User: The target is a DUF600 domain-containing protein from Pseudomonas, with this sequence: MTEDKIYQRLGQLLVDEAPESAMRVIVDVELSPEDDHCQLLFDYVDGKGERDWFSPSSGEVDRIVMNSLVALRKLHRAQNLTAGLPAWNACEIAMDIVGGKLEIDFRYDETLYLQTD

The starting design is a 69-residue minibinder: QKYELKFTWEEIVEILANGSKEEKLAVIEDLREYNFENGVELVVPVYRPGKRPGFYNFRVLTPEERANQ

Folding the sequences together gives this model.
């Protein structure tokens, strides 16, 4: 799956899952280096700018988000975008429901997934 | 042949919500082996005081992924 198709799938999924009042959906993600688990937090922002959490309709939503991000990180590793540094282990997905635009802000947080000495 | 969880479900939920890093890693390792050996993908709710709820999602690696680790 290409990067553009991954973004399109994530965007449509978040539009479909968004609470009725949502103007923006935010997914905070922590993804293990091993690609075998993640933590997901789903929030929305309403028309008054108030932020609250929501639960997706089923675990299938969580699975699609995780699998999409695993695929994306594999593409990023293959493109050598992490040259000499660990690949990102966290990101924030933001979907503008009104404008139909999805953005992902990738980061590496050293406090996540610490290795033992 | 089948891997059996070392932690009960109640322990898994509690440790993932409130445990130390070492405790969380031990639970994650147990779940990783369980999911791998049994071919299951679990979703574990995480409830933390003062934080928004979240979900831990687990995925079974393909043979190709395992060989490349």
């Amino acid at each position: 799956m290409t990067e553009d198709k991954i973004y399109q799938r994530l965007g449509q999924l978040l539009v479909d899952e968004a609470p009725e009042s949502a103007m923006r959906v935010i997914v905070d993600v922590e993804l293990s280096p091993e690609d075998d688990h993640c933590q997901l937090l789903f929030d929305y922002v309403d028309g008054k700018g108030e932020r609250d959490w929501f639960s997706p309709s089923s675990g299938e939503v969580d699975r699609i988000v995780m699998n999409s991000l695993v695929a994306l990180r594999k593409l990023h590793r293959a493109q050598n975008l992490t040259a000499g540094l660990p690949a990102w282990n966290a990101c924030e997905i933001a979907m503008d429901i009104v404008g139909g635009k999805l953005e992902i802000d990738f980061r590496y947080d050293e406090t996540l997934y610490l290795q033992t000495d | 042949q089948k891997y059996e969880l070392k932690f009960t479900w109640e322990e898994i939920v509690e440790i993932l919500a409130n445990g130390s890093k070492e405790e969380k890693l031990a639970v994650i390792e147990d779940l990783r082996e369980y999911n791998f050996e049994n071919g299951v993908e679990l979703v574990v709710p995480v409830y933390r005081p003062g934080k928004r709820p979240g979900f831990y999602n687990f995925r079974v690696l393909t043979p190709e992924e395992r060989a490349n680790q």

Where does it sit on the target?

Model: The binder's second strand pairs with the target strand containing C38 and L40. Around it, the target offers an acidic loop at E34 to D36, an aromatic surface at W53, and a helix carrying D62, M66 and K74. All structures and rankings here are computed predictions, not measurements. Each mutant is compared with the reference, the best design so far, beginning with the starting sequence.

User: What does R32N do?

Model: R32N ranks worse. In the binder's second helix, R32 forms salt bridges with the target's E34 and D36. The mutant has no reliable placement on the target, plausibly because asparagine lacks both the reach and the charge to engage that acidic loop.

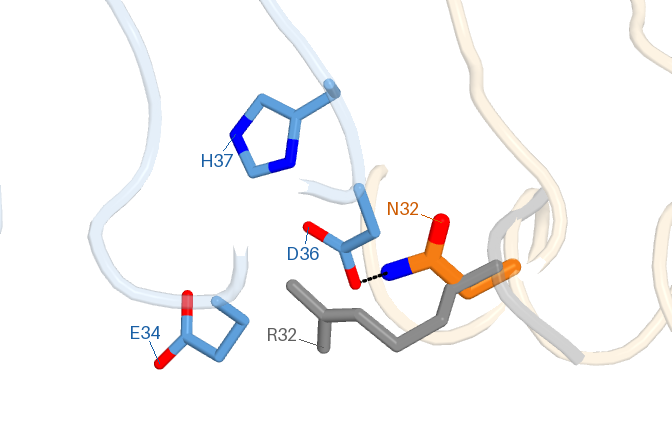
R32N is shown with the old side chain in gray, the new one in orange, and target residues E34, D36 and H37 in blue. Each close-up shows one of several predicted models, with close polar atoms joined by dashes; the text goes by what most predictions agree on, which may be fewer bonds.

User: How about L25I?

Model: L25I ranks about level with the reference and is not kept. Neither leucine nor isoleucine makes a lasting target contact from this spot in the second helix, so rearranging the hydrophobic branch seems to matter little.

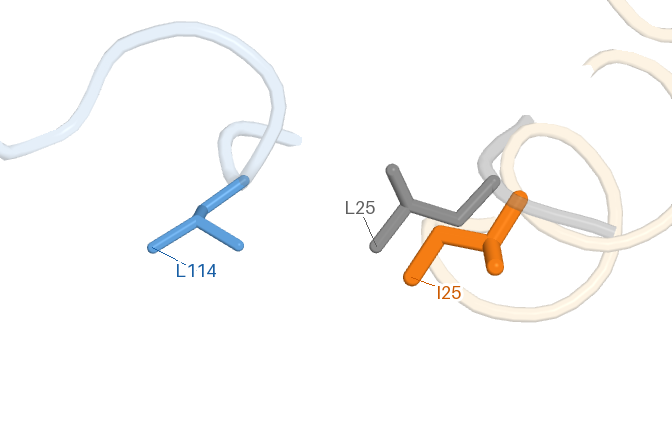
L25I is shown near target residue L114.

User: And R32M?

Model: R32M underperforms in silico, and its position on the target is uncertain. Methionine retains much of arginine's length but cannot form the salt bridges to target E34 and D36. Together with R32N, this suggests that the positive charge matters.

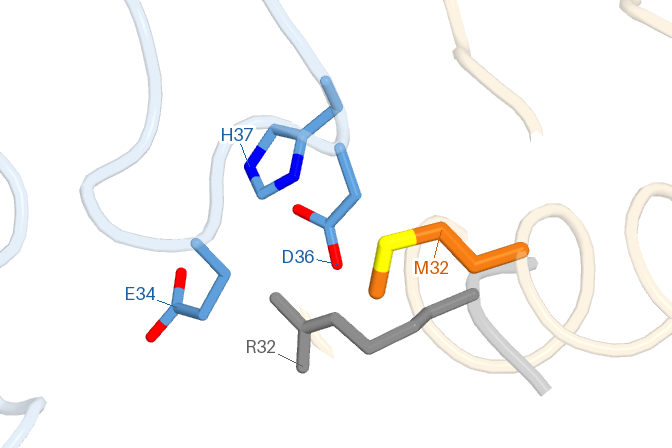
R32M appears beside target residues E34, D36 and H37.

User: What happens with P53V?

Model: P53V leaves the ranking essentially unchanged, so the reference stays. Proline in this binder loop rests against the target's W53, and valine does too, suggesting that either small nonpolar group suits the ring. Elsewhere, binder E41 gains contact with target R63, while binder L61 loses contact with target D35.

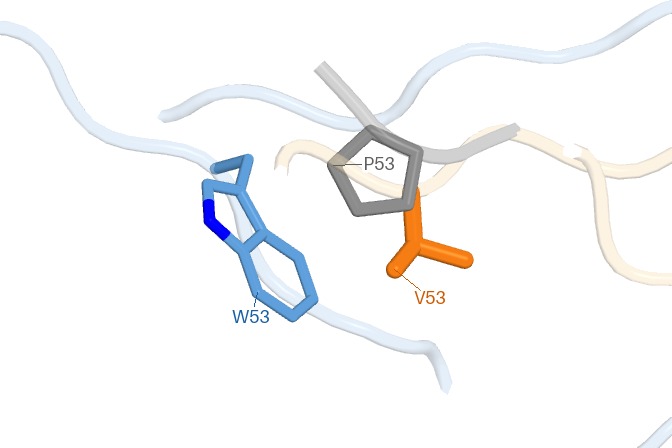
P53V is drawn with target residue W53.

User: How does Y56Q compare?

Model: Y56Q ranks worse. Y56, on the binder's second strand, lies against the target's Q39, whereas the glutamine mutant yields no dependable complex. A broad ring probably covers this part of the target strand better than a flexible polar chain.

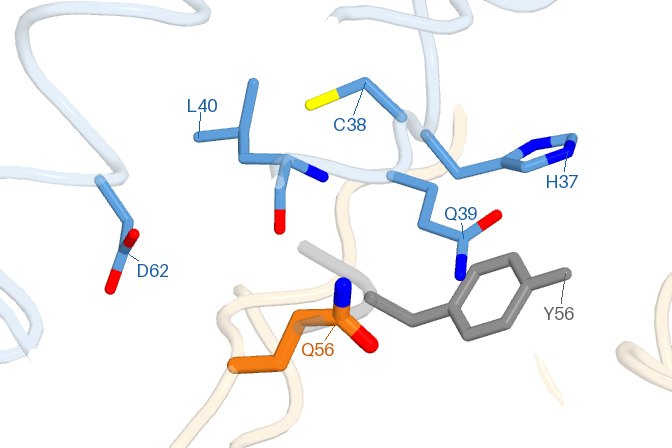
Y56Q is overlaid on the reference pose, with target residues H37 to L40 and D62.

User: What about P53V+F55L+Y56T?

Model: This mutant ranks far worse, with no clear docking arrangement. In the reference, binder P53 touches target W53, binder F55 makes a backbone hydrogen bond with target L40, and binder Y56 covers target Q39. Since P53V alone is neutral, the loss of neighboring aromatic rings is the likelier cause, though their effects cannot be separated.

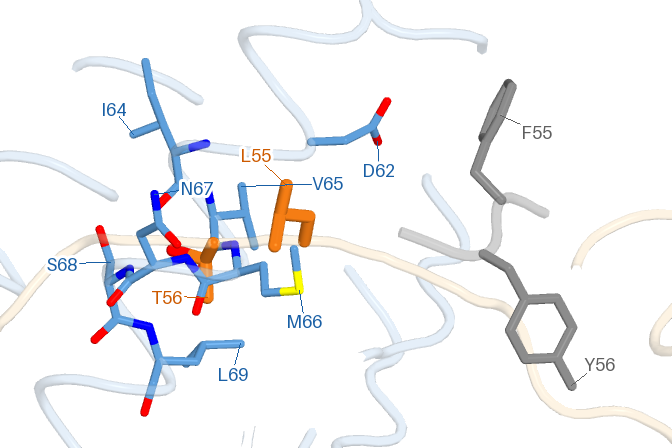
F55L and Y56T are overlaid on the reference pose, with target residues including D62, M66 and N67.

User: And Y56F+R59K+L61I?

Model: It underperforms the reference in silico. Binder Y56 meets target Q39, and in the following loop L61 touches target D35 and D36. Binder R59 hydrogen-bonds to the target's D35 and D36 backbone and to N67, while lying along M66 and V70. The changes are chemically mild, but the mutant cannot be placed reliably, and no single one can be blamed.

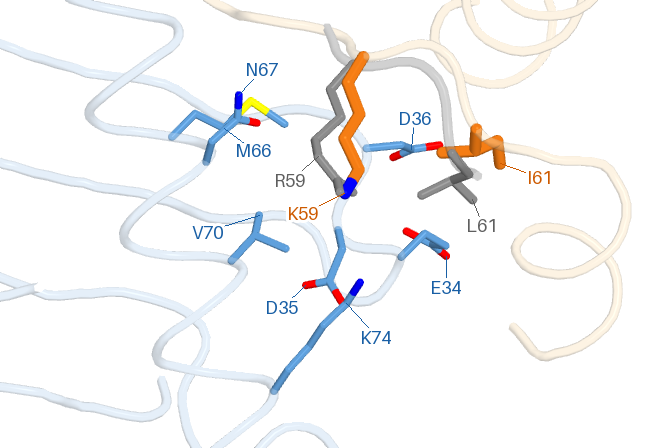
R59K and L61I are shown with target residues including D35, D36, M66 and N67.

User: What does E65D do?

Model: E65D ranks worse. E65, in the binder's third helix, forms a salt bridge with target K74 while sitting near the negative charge of target D35. Aspartate keeps the charge but is shorter, so it may reach the lysine less well. The mutant's geometry is too uncertain to confirm that.

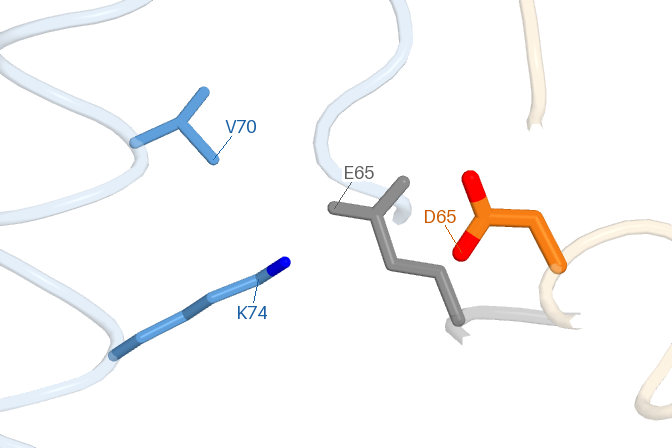
E65D is drawn beside target residues V70 and K74.

User: How does R52Y+F55L+L61R fare?

Model: It ranks far worse and has no settled placement. R52, in a binder loop, forms a salt bridge with target D43 and leans on target W53, and tyrosine cannot supply that charge. The other changes alter the binder residue paired with target L40 and the one touching target D35 and D36, so any of them could contribute.

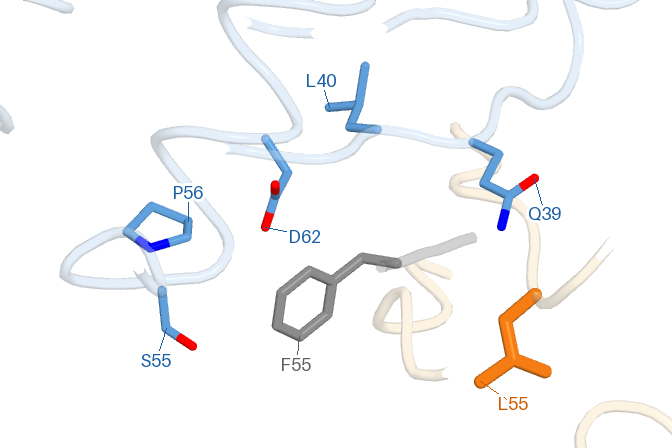
F55L is overlaid on the reference pose, with target residues Q39, L40, S55, P56 and D62.

User: What about F55Y?

Model: F55Y roughly ties with the reference and is not carried forward. Binder F55 pairs through its backbone with target L40, while tyrosine only grazes target C38, Q39 and L40. The contacts do not explain the tie, although keeping an aromatic ring may help.

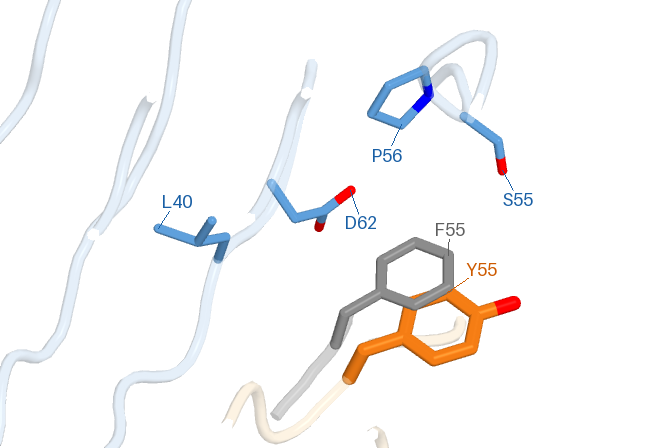
F55Y appears with target residues L40, S55, P56 and D62.

User: And F58E?

Model: F58E underperforms by a wide margin in silico. F58, on the binder's second strand, sits against the target's H37, and no trustworthy complex emerges with glutamate. The change removes a ring and puts negative charge near the target's acidic loop, both plausible costs.

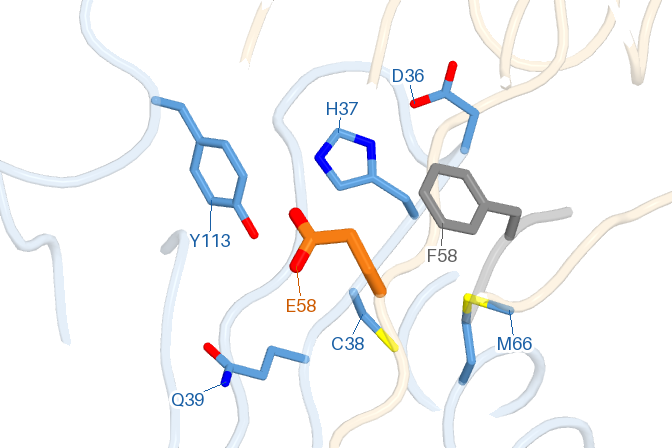
F58E is overlaid on the reference pose, with target residues including D36, H37 and Y113.

User: How does F55H+Y56S+R59V compare?

Model: This mutant ranks worse, and its docking is unresolved. Histidine makes the binder position paired with target L40 more polar, serine removes the ring over target Q39, and valine lacks arginine's reach toward target M66, N67 and V70. Their separate costs are unknown.

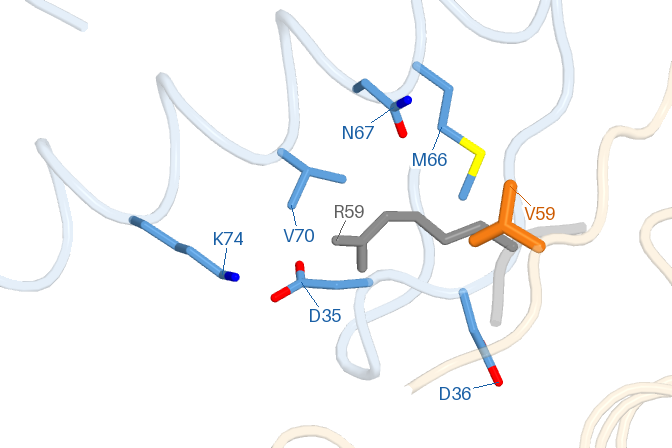
R59V is shown with target residues including D36, M66, N67 and V70.

User: What happens with N57A?

Model: N57A ranks far better and becomes the reference. On the binder's second strand, asparagine presses against target C38 and D62. Alanine keeps the backbone hydrogen bond to C38 and now touches target M66. Binder E41 also gains a backbone hydrogen bond and packing with target R63, and binder V43 meets target G59. A small nonpolar side chain probably suits the methionine and lets the binder settle against the target helix.

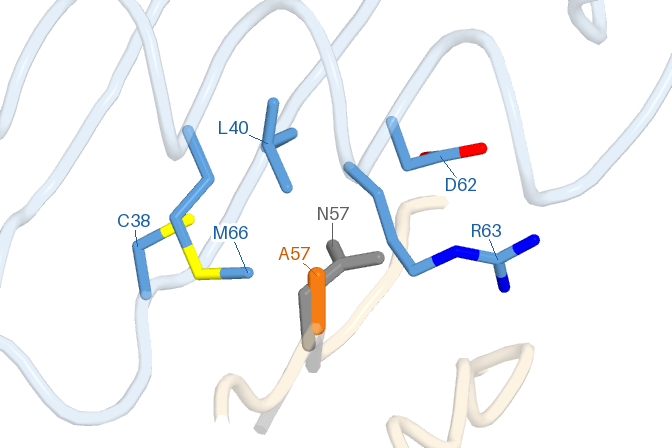
N57A is drawn with target residues C38, L40, D62, R63 and M66.

User: What about A57Q?

Model: A57Q ranks far worse, so alanine stays. Binder A57 fits between target C38 and M66, whereas the glutamine mutant has no convincing placement. With both asparagine and glutamine ranking well below alanine, this space seems poorly suited to larger polar side chains.

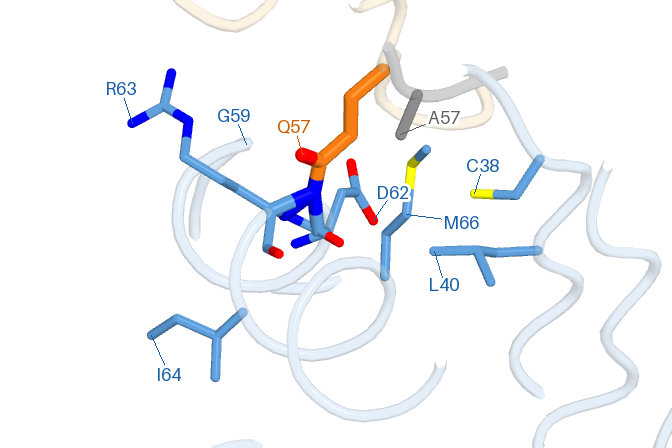
A57Q appears with target residues including C38, D62 and M66.

User: And G54I?

Model: G54I outperforms the reference by a wide margin in silico and is carried forward. Glycine, on the binder's second strand, only brushes target L40 and L41, while isoleucine packs against target Q39 and L41. Its branched hydrophobic side chain favors strands and likely covers surface that glycine leaves bare. Elsewhere, binder K21, I28 and R32 gain contacts with target T111, Y113 and H37, respectively. The gain comes despite lost salt bridges from binder R32 to target E34 and from binder R52 to target D28.

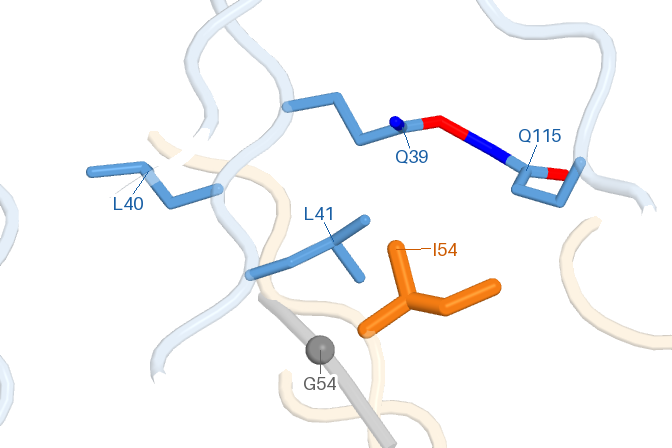
G54I is shown with target residues Q39, L40, L41 and Q115.

User: How does E41S+L42V+V60P fare?

Model: It ranks better and becomes the reference. All three changes lie in binder loops. S41 keeps the backbone hydrogen bond that E41 makes with target R63 and also packs against that residue, while positions 42 and 60 have no persistent target contact before or after. Binder L25, I28 and Y47 gain contacts with target Y113, L114 and W53, respectively, as some other contacts with target T111 and Y113 disappear. The loops may adjust how the binder sits, but no change can be credited alone.

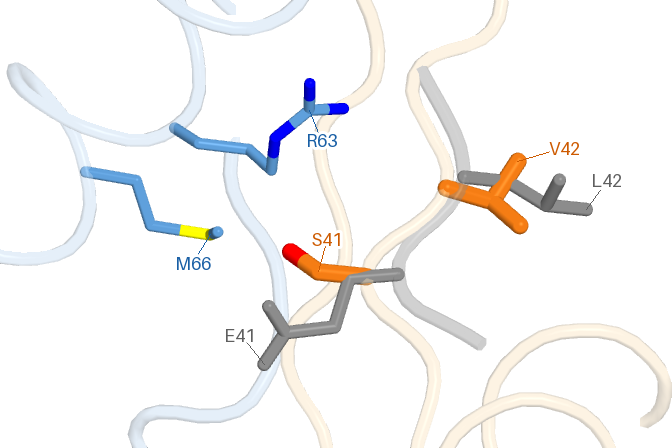
E41S and L42V are drawn with target residues R63 and M66.

User: Which design ranks best overall?

Model: The design carrying E41S+L42V+G54I+N57A+V60P ranks far better than the start and has a confidently predicted interface. Its sequence is: QKYELKFTWEEIVEILANGSKEEKLAVIEDLREYNFENGVSVVVPVYRPGKRPIFYAFRPLTPEERANQ

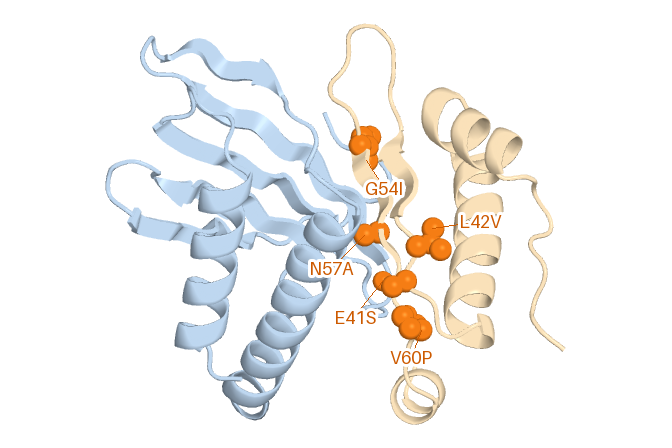
The whole final complex shows the target in pale blue and the binder in pale orange, with side chains that differ from the start as orange spheres.

User: So what does this target want from a binder?

Model: The predictions favor a binder strand whose backbone pairs with target C38 and L40. Along it, the clearest preferences are a small nonpolar residue at 57, facing target M66, and a branched hydrophobic one at 54, over target Q39 and L41. Aromatic rings are favored at binder positions 56 and 58, against target Q39 and H37, while 55 accepts phenylalanine or tyrosine.

Around the strand, they favor arginine at binder position 32 for the target's acidic loop and glutamate at 65 for target K74. Binder R52 and R59 make extensive modelled contacts, though their individual importance is untested, and S41, V42 and P60 are supported only as a group.

The changes to avoid, by these predictions, are a larger polar residue at binder position 57, a return to glycine at 54, polar or acidic replacements for the rings at 56 and 58, loss of charge at 32, and a shorter acid at 65.